Researcher: The binder covers a largely helical surface on an ArsR family transcriptional regulator from Actinomycetes. What does that surface offer?

Target sequence: MTETETLAPVAPLPTVLGALQDPVRLEMVRRLSNAGTAVRCGALYDVINKSTATHHFRILREAGIIERLVIDGHTCQRLRADDLESALPGVLPAIVDAANRASGD

Starting minibinder, 70 residues: SFNITKKQRKKIIKAAKEFLKAYEKNGGKGEKKLFDKFLRKVRKVNGDSLNDDEVNQLALQEAVFVLENQ

Computed backbone of the complex, before any changes:
């Protein structure tokens, strides 16, 4: 039996931008983009609780922005950078660059 | 929501339309430059009333509005 794991397609531009306009979600994505790798869920938020973070991860996942992974028994998130670039060229890098400037990084 | 007037919002919506039109026309080429130009226009409209995080959020909010009402 062949089992194919498929990710939701990257959503249309308005949905992707809508997902990123929330400051909590933009910070999660900024951290993921800067890391360049999968990141444990707990490293993607500071002041919100786990239930709230799970809500935000679901929104990002359903927009096609991130994927959920389990690595060595730990739930992680990873930016779908290549899928985003293919579907919406240049959008994510431009927004992350702006978010990095706002953070003073 | 942000403390902006209807006149300020109209200018930001116009800037969002210009950004989105240029982005689509260029196929994503030069998009950082285009997005940065859009952000500068949003900041210019609001003066010093919004910090950079708020400028980014307002810009994205109005771009979404434009896309949803096309």
């Amino acid at each position: 039996m062949t089992e194919t794991e498929t990710l939701a397609p990257v959503a249309p531009l308005p949905t992707v931008l809508g997902a990123l306009q929330d400051p909590v979600r933009l910070e999660m994505v900024r951290r993921l983009s800067n890391a360049g790798t999968a990141v444990r869920c707990g490293a993607l938020y500071d002041v919100i609780n786990k239930s709230t973070a799970t809500h935000h991860f679901r929104i990002l996942r359903e927009a096609g922005i991130i994927e959920r992974l389990v690595i060595d028994g730990h739930t992680c998130q990873r930016l779908r950078a290549d899928d985003l670039e293919s579907a919406l060229p240049g959008v994510l890098p431009a927004i992350v660059d702006a978010a990095n400037r706002a953070s003073g990084d | 929501s942000f403390n902006i007037t209807k006149k300020q919002r109209k200018k930001i919506i116009k800037a969002a339309k210009e950004f989105l039109k240029a982005y689509e026309k260029n196929g994503g080429k030069g998009e950082k430059k285009l997005f940065d130009k859009f952000l500068r226009k949003v900041r210019k409209v609001n003066g010093d009333s919004l910090n950079d995080d708020e400028v980014n959020q307002l810009a994205l909010q109005e771009a979404v509005f434009v896309l949803e009402n096309q």

Modeller: Two stretches of the target, L13 to L26 and L88 to A102, present many nonpolar side chains alongside polar ones such as Q21, D97 and R101. All three binder helices make contact. Every structure here, and every gain, loss or lack of change, is estimated by computation rather than measured.

Researcher: With the starting binder as the current lead, what does E31→Q + Q61→Y do?

Modeller: It is predicted to bind far worse. Binder E31 rests against target G90, and Q61 grazes target Q21. With the charge removed from one and a ring added at the other, the variant cannot be placed reliably on the target, so the cause is unclear.

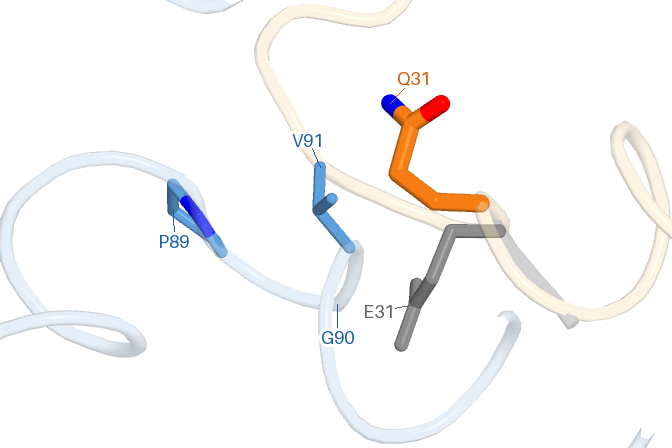
E31→Q near target P89, G90 and V91, with the old side chain gray, the new one orange and target residues blue. Only one of the repeated predictions is pictured each time, with dashes for its possible hydrogen bonds; the text goes by what most predictions agree on, which may be fewer bonds.

Researcher: And L20→D + Q57→H?

Modeller: Predicted affinity decreases sharply. Binder L20 in helix 1 lightly touches target L13, while Q57 in helix 3 meets target P23. No dependable complex emerges. A charge replacing leucine may disturb the binder's own packing, though the histidine could also contribute.

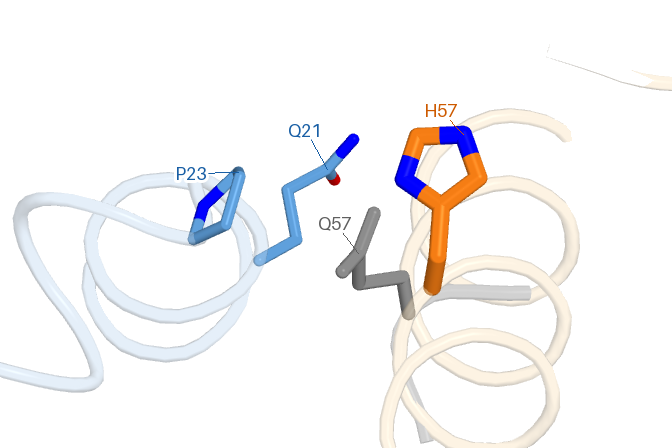
Q57→H, overlaid on the earlier design's pose, near target Q21 and P23.

Researcher: What about K32→L + D53→L?

Modeller: That pair is expected to enhance affinity, and it becomes the current lead. In helix 2, K32 contacts target D97 but puts a positive charge near target R101. Leucine removes that likely repulsion, keeps the D97 contact and adds nonpolar partners, target P93 and A94. Binder position 53 goes from brushing target A102 to brushing P23 as well. The contacts suggest position 32 matters more, but neither mutation appears alone.

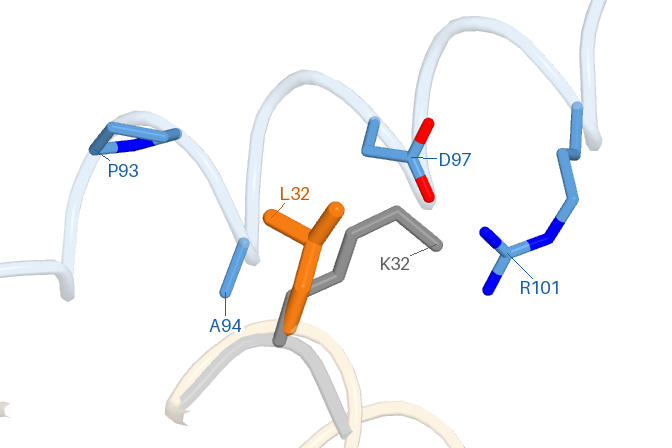
K32→L with target P93, A94, D97 and R101.

Researcher: On that background, how does L39→H + A63→T fare?

Modeller: It is expected to hurt badly. Binder L39 skims target A98 and R101, and A63 skims target L17. The variant has no trustworthy placement. Such light contacts explain little; perhaps the more polar replacements disrupt packing between the binder's helices.

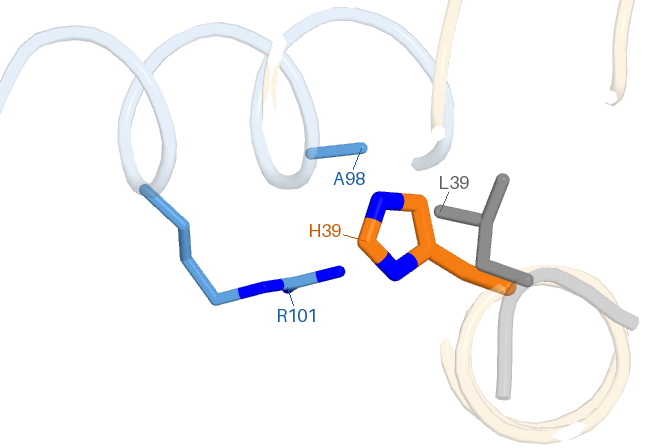
L39→H beside target A98 and R101.

Researcher: What happens with L39→K + N56→M?

Modeller: Predicted affinity decreases. Lysine brings a like charge near target R101. Binder N56 hydrogen bonds to the backbone of target A98; methionine gives up that bond while contacting target L26, I95, A98 and A99. Binder F35 also loses target I95. The wider nonpolar contact apparently fails to offset these costs.

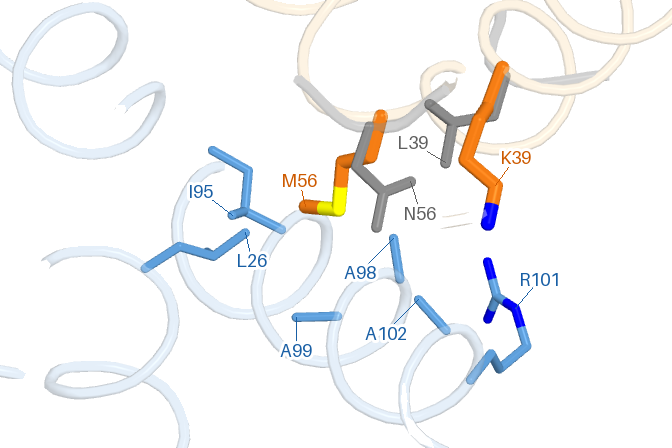
L39→K + N56→M among target L26, I95, A98, A99 and R101.

Researcher: And L53→V + L60→Y?

Modeller: This variant is predicted to bind much worse. Binder L53 only grazes the target, but L60 sits against target Q21 and I95, bridging the two stretches. Tyrosine may be too bulky there, although no reliable structure is available to show it.

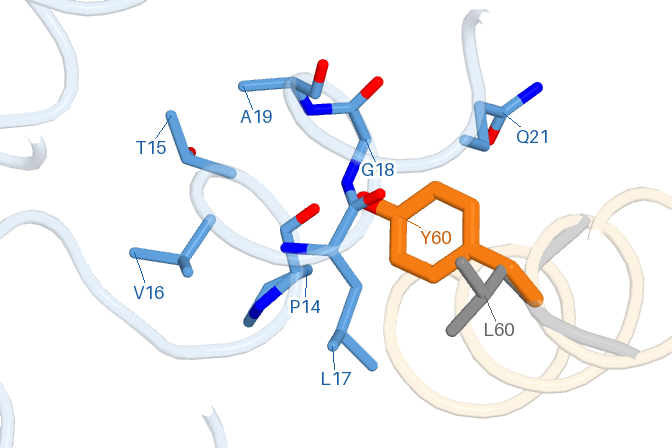
L60→Y, overlaid on the earlier design's pose, near target L17, G18 and Q21.

Researcher: How about L60→M + L67→F?

Modeller: These are expected to reduce affinity greatly. Methionine keeps leucine's partners and adds target L20. Near the end of helix 3, L67 contacts target L13 and P14, whereas phenylalanine keeps only P14. Binder Y23 gains target L13, but N56 loses both its contact and its hydrogen bond with target A98. That suggests helix 3 sits differently, at a cost farther along.

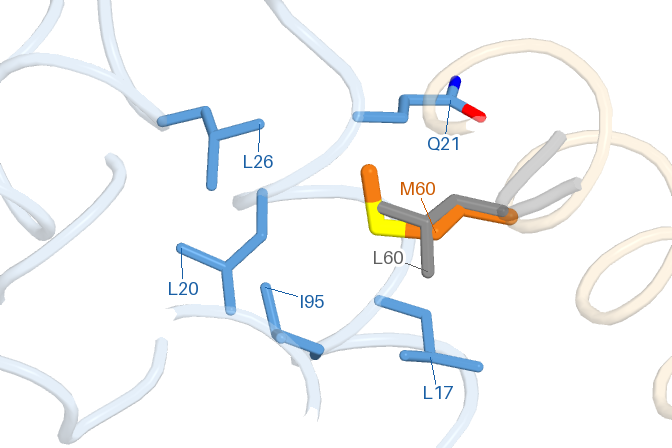
L60→M with target L17, L20, Q21 and I95.

Researcher: What does Y23→I + N56→E give?

Modeller: A large decrease in predicted affinity. Binder Y23 in helix 1 lies against target V91 and hydrogen bonds to the backbone of target P89, while N56 bonds to that of target A98. The variant's position is uncertain, but neither isoleucine nor charged glutamate has a side chain that can donate such a bond.

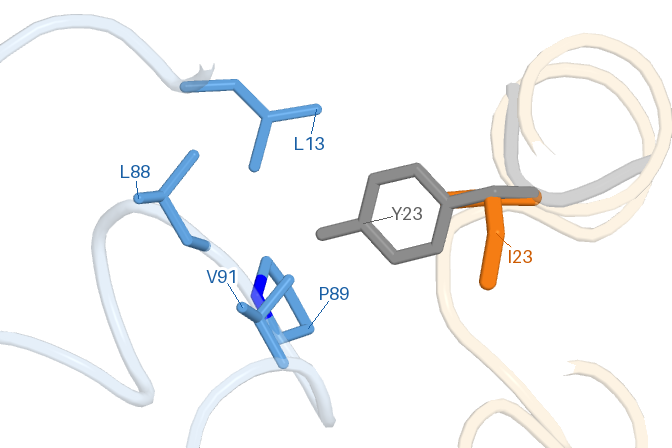
Y23→I, overlaid on the earlier design's pose, near target L13, P89 and V91.

Researcher: And Y23→M + F35→I?

Modeller: The pair is expected to hurt severely, and yields no credible complex. Methionine lacks the tyrosine hydroxyl, and isoleucine replaces a ring in helix 2 that covers target A94, I95 and A98. Small alanines leave room for a broad ring to lie close, which a branched side chain may imitate poorly.

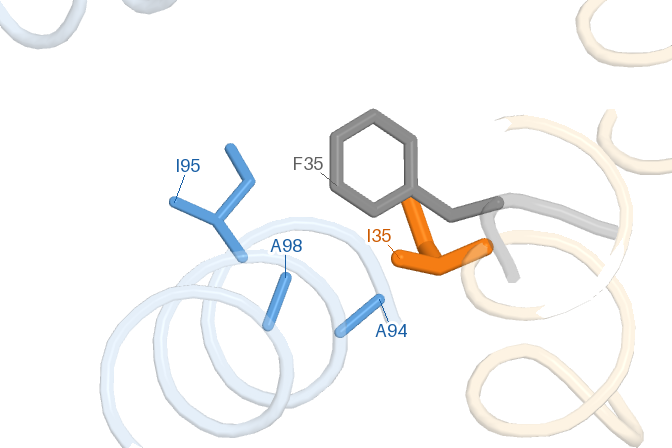
F35→I beside target A94, I95 and A98.

Researcher: What about Y23→V + L32→Y?

Modeller: Predicted affinity decreases steeply, with no settled binding arrangement. Valine cannot supply the bond to target P89, and tyrosine may not fit where leucine meets target P93, A94 and D97. Either could be responsible.

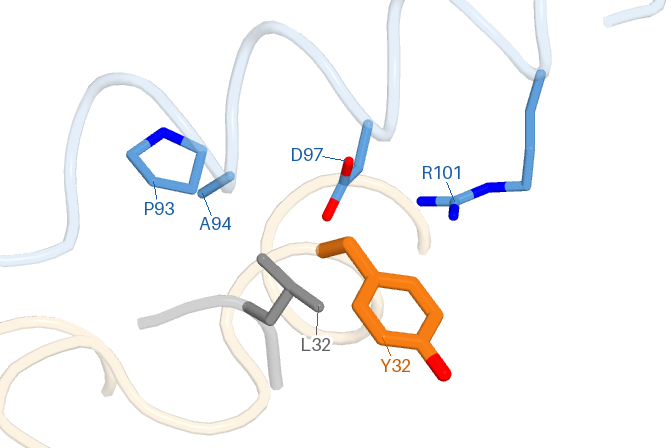
L32→Y near target P93, A94, D97 and R101.

Researcher: How does L32→F + D36→Q compare?

Modeller: It is predicted to bind far worse than the current lead. Phenylalanine keeps target A94 but loses P93 and D97. Binder D36 forms a salt bridge with target R101, whereas neutral glutamine finds no lasting partner. Helix 2 thus seems to lose both close fit and charge pairing.

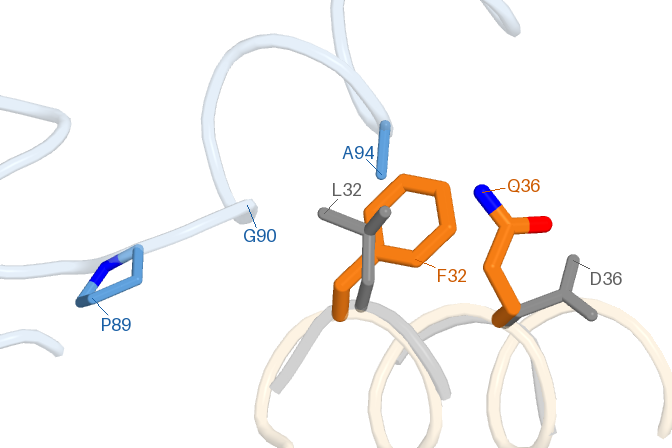
L32→F + D36→Q, with the old binder overlaid on the new pose, near target P89, G90 and A94.

Researcher: And F35→M + D36→S?

Modeller: This combination is expected to reduce affinity substantially. Flexible methionine replaces the ring over target A94, I95 and A98, and serine cannot form the salt bridge to target R101. Losing neighboring anchors may be why the binder has no convincing placement.

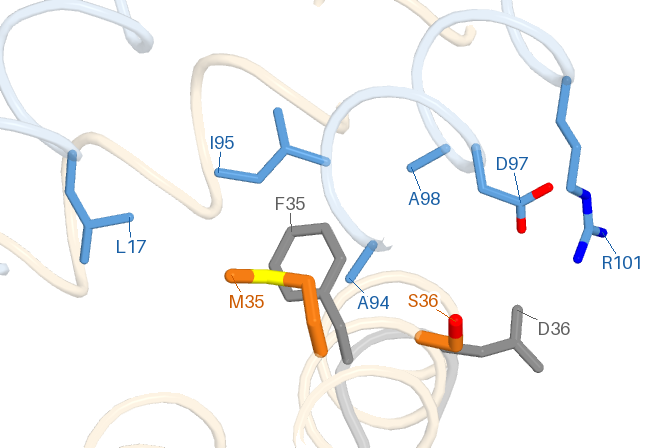
F35→M + D36→S with target A94, I95, A98 and R101.

Researcher: What comes of G27→N + Q57→S?

Modeller: Predicted affinity decreases greatly. Binder position 27, in a loop, brushes target P89 either way. Serine trades glutamine's contact with target P23 for a hydrogen bond to the backbone of target Q21, and binder L53 settles against target A102. These contacts do not readily explain so large a loss; the loop may need glycine's flexibility, or serine may cover too little surface.

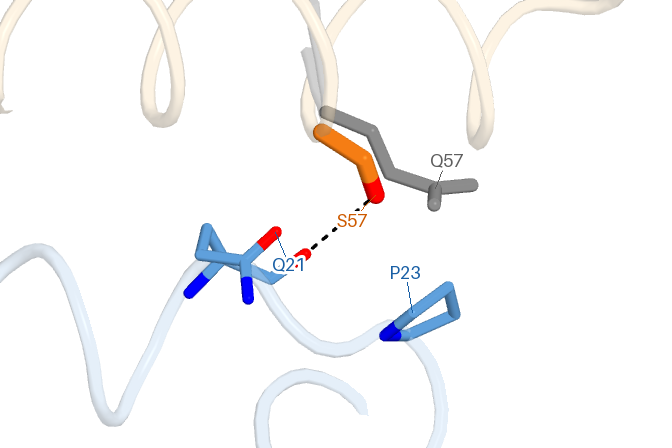
Q57→S beside target Q21 and P23.

Researcher: And N46→V + Q57→L?

Modeller: Predicted affinity increases greatly, making this the current lead. Where glutamine meets only target P23, leucine lies along Q21, D22 and P23. Binder L60 also gains target L20, and Q61 makes fuller contact with target Q21, so a nonpolar side chain here seems to seat helix 3 more snugly. Position 46 in helix 2 has no consistent target contact before or after, though valine could contribute through the binder's fold.

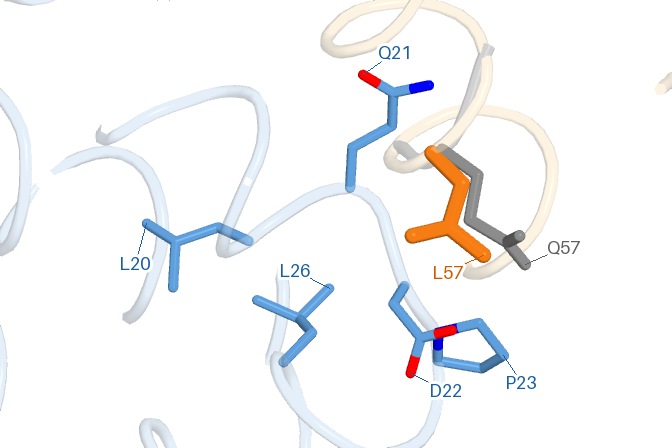
Q57→L with target L20, Q21, D22, P23 and L26.

Researcher: From there, what does F35→L + L57→A do?

Modeller: It is expected to hurt considerably. Both side chains shrink, one over target A94, I95 and A98, the other along target Q21 to P23. The new contacts cannot be assigned, but less coverage of both stretches is a plausible cause.

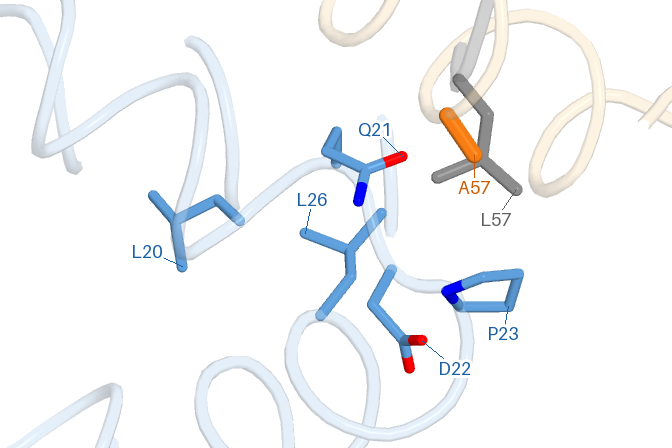
L57→A near target Q21, D22 and P23.

Researcher: How about Y23→V + D52→F?

Modeller: That variant is predicted to bind much worse, with no well-defined complex. In the current lead, Y23 touches target L13 and V91 and bonds to the P89 backbone, while D52 meets target A102. Every variant replacing Y23 fares poorly, which suggests it matters, though each carries another mutation, here a bulky ring in place of a small acid.

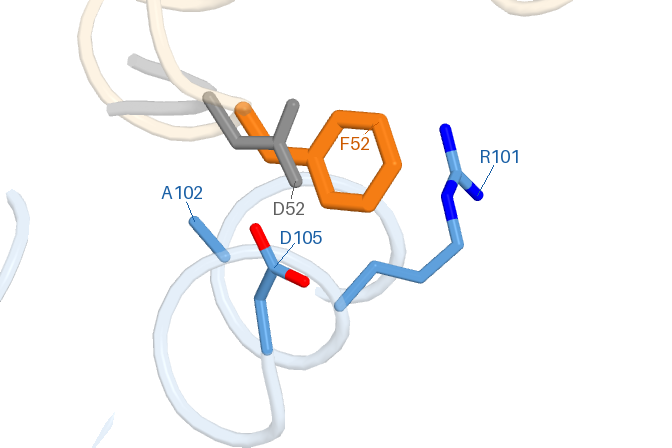
D52→F beside target R101, A102 and D105.

Researcher: And N56→W + L67→V?

Modeller: These are expected to reduce affinity sharply. Tryptophan may crowd the spot where asparagine bonds to target A98, and valine may fall short of target L13 and P14. Both ideas are tentative because the binder cannot be positioned with confidence.

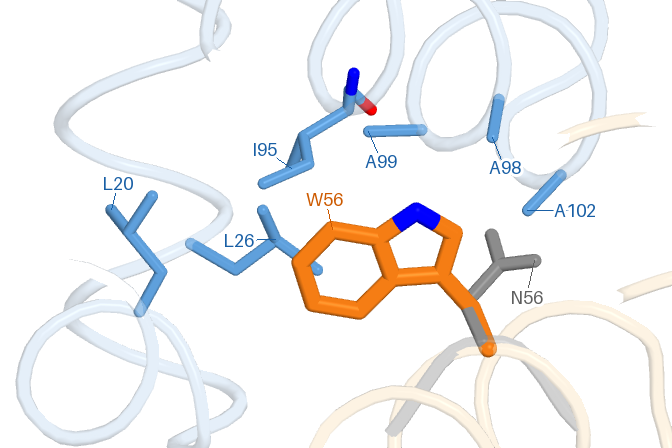
N56→W, overlaid on the earlier design's pose, near target L26, I95, A98 and A99.

Researcher: What about Q61→H + L67→I?

Modeller: It is predicted to bind worse. Histidine only grazes target Q21, where glutamine makes firmer contact. Isoleucine retains target L13 and P14. The visible loss is at binder position 61, though isoleucine's branching near the backbone may also suit the helix less well.

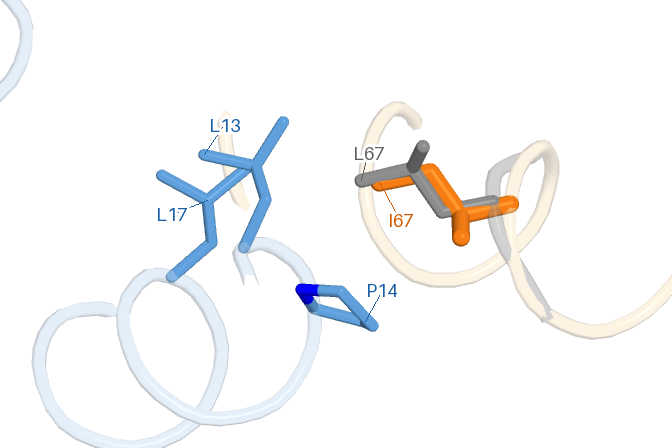
L67→I with target L13, P14 and L17.

Researcher: And L57→M + V64→L?

Modeller: Predicted affinity decreases. Methionine keeps target Q21 and D22 but exchanges P23 for L26. The larger residue at binder position 64 meets target P14 instead of L17, and binder L60 loses target L20 and Q21. Longer side chains may be nudging the middle of helix 3 out of place.

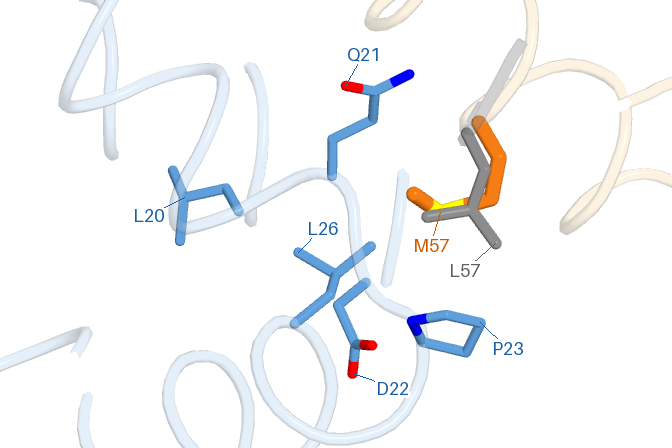
L57→M among target Q21, D22, P23 and L26.

Researcher: Which design is best overall?

Modeller: The one carrying K32→L + N46→V + D53→L + Q57→L. It is predicted to bind far better than the start, and its interface is modelled with confidence.

Final sequence: SFNITKKQRKKIIKAAKEFLKAYEKNGGKGELKLFDKFLRKVRKVVGDSLNDLEVNLLALQEAVFVLENQ

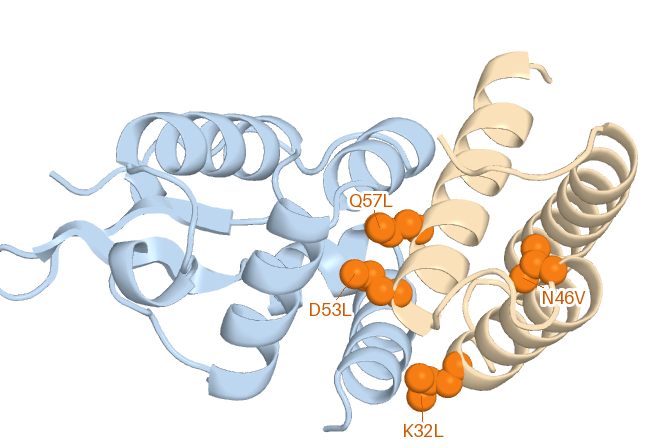
The whole final complex, with the target pale blue, the binder pale orange and side chains that differ from the start as orange spheres.

Researcher: What does this target want from a binder?

Modeller: The predictions favor closely fitted nonpolar side chains with a few polar anchors, although paired mutations leave individual contributions uncertain. On binder helix 3, that means leucine at 57 along target Q21 to P23, leucine at 60 between target L20, Q21 and I95, and glutamine at 61 against target Q21. Binder V64 and L67 extend the strip over target L17, L13 and P14. On helix 2, they favor leucine at 32 beside target P93 and A94, and phenylalanine at 35 over target A94, I95 and A98.

The favored polar anchors are binder Y23 and N56, bonding to the target backbone at P89 and A98, and binder D36, pairing with target R101. The predictions argue against removing those anchors, placing positive charge near target R101, or making binder positions 20, 39 and 63 more polar. They also disfavor smaller side chains at binder 35 and 57, and aromatic rings at 32, 56, 60 and 67: fit appears to count for more than added nonpolar bulk.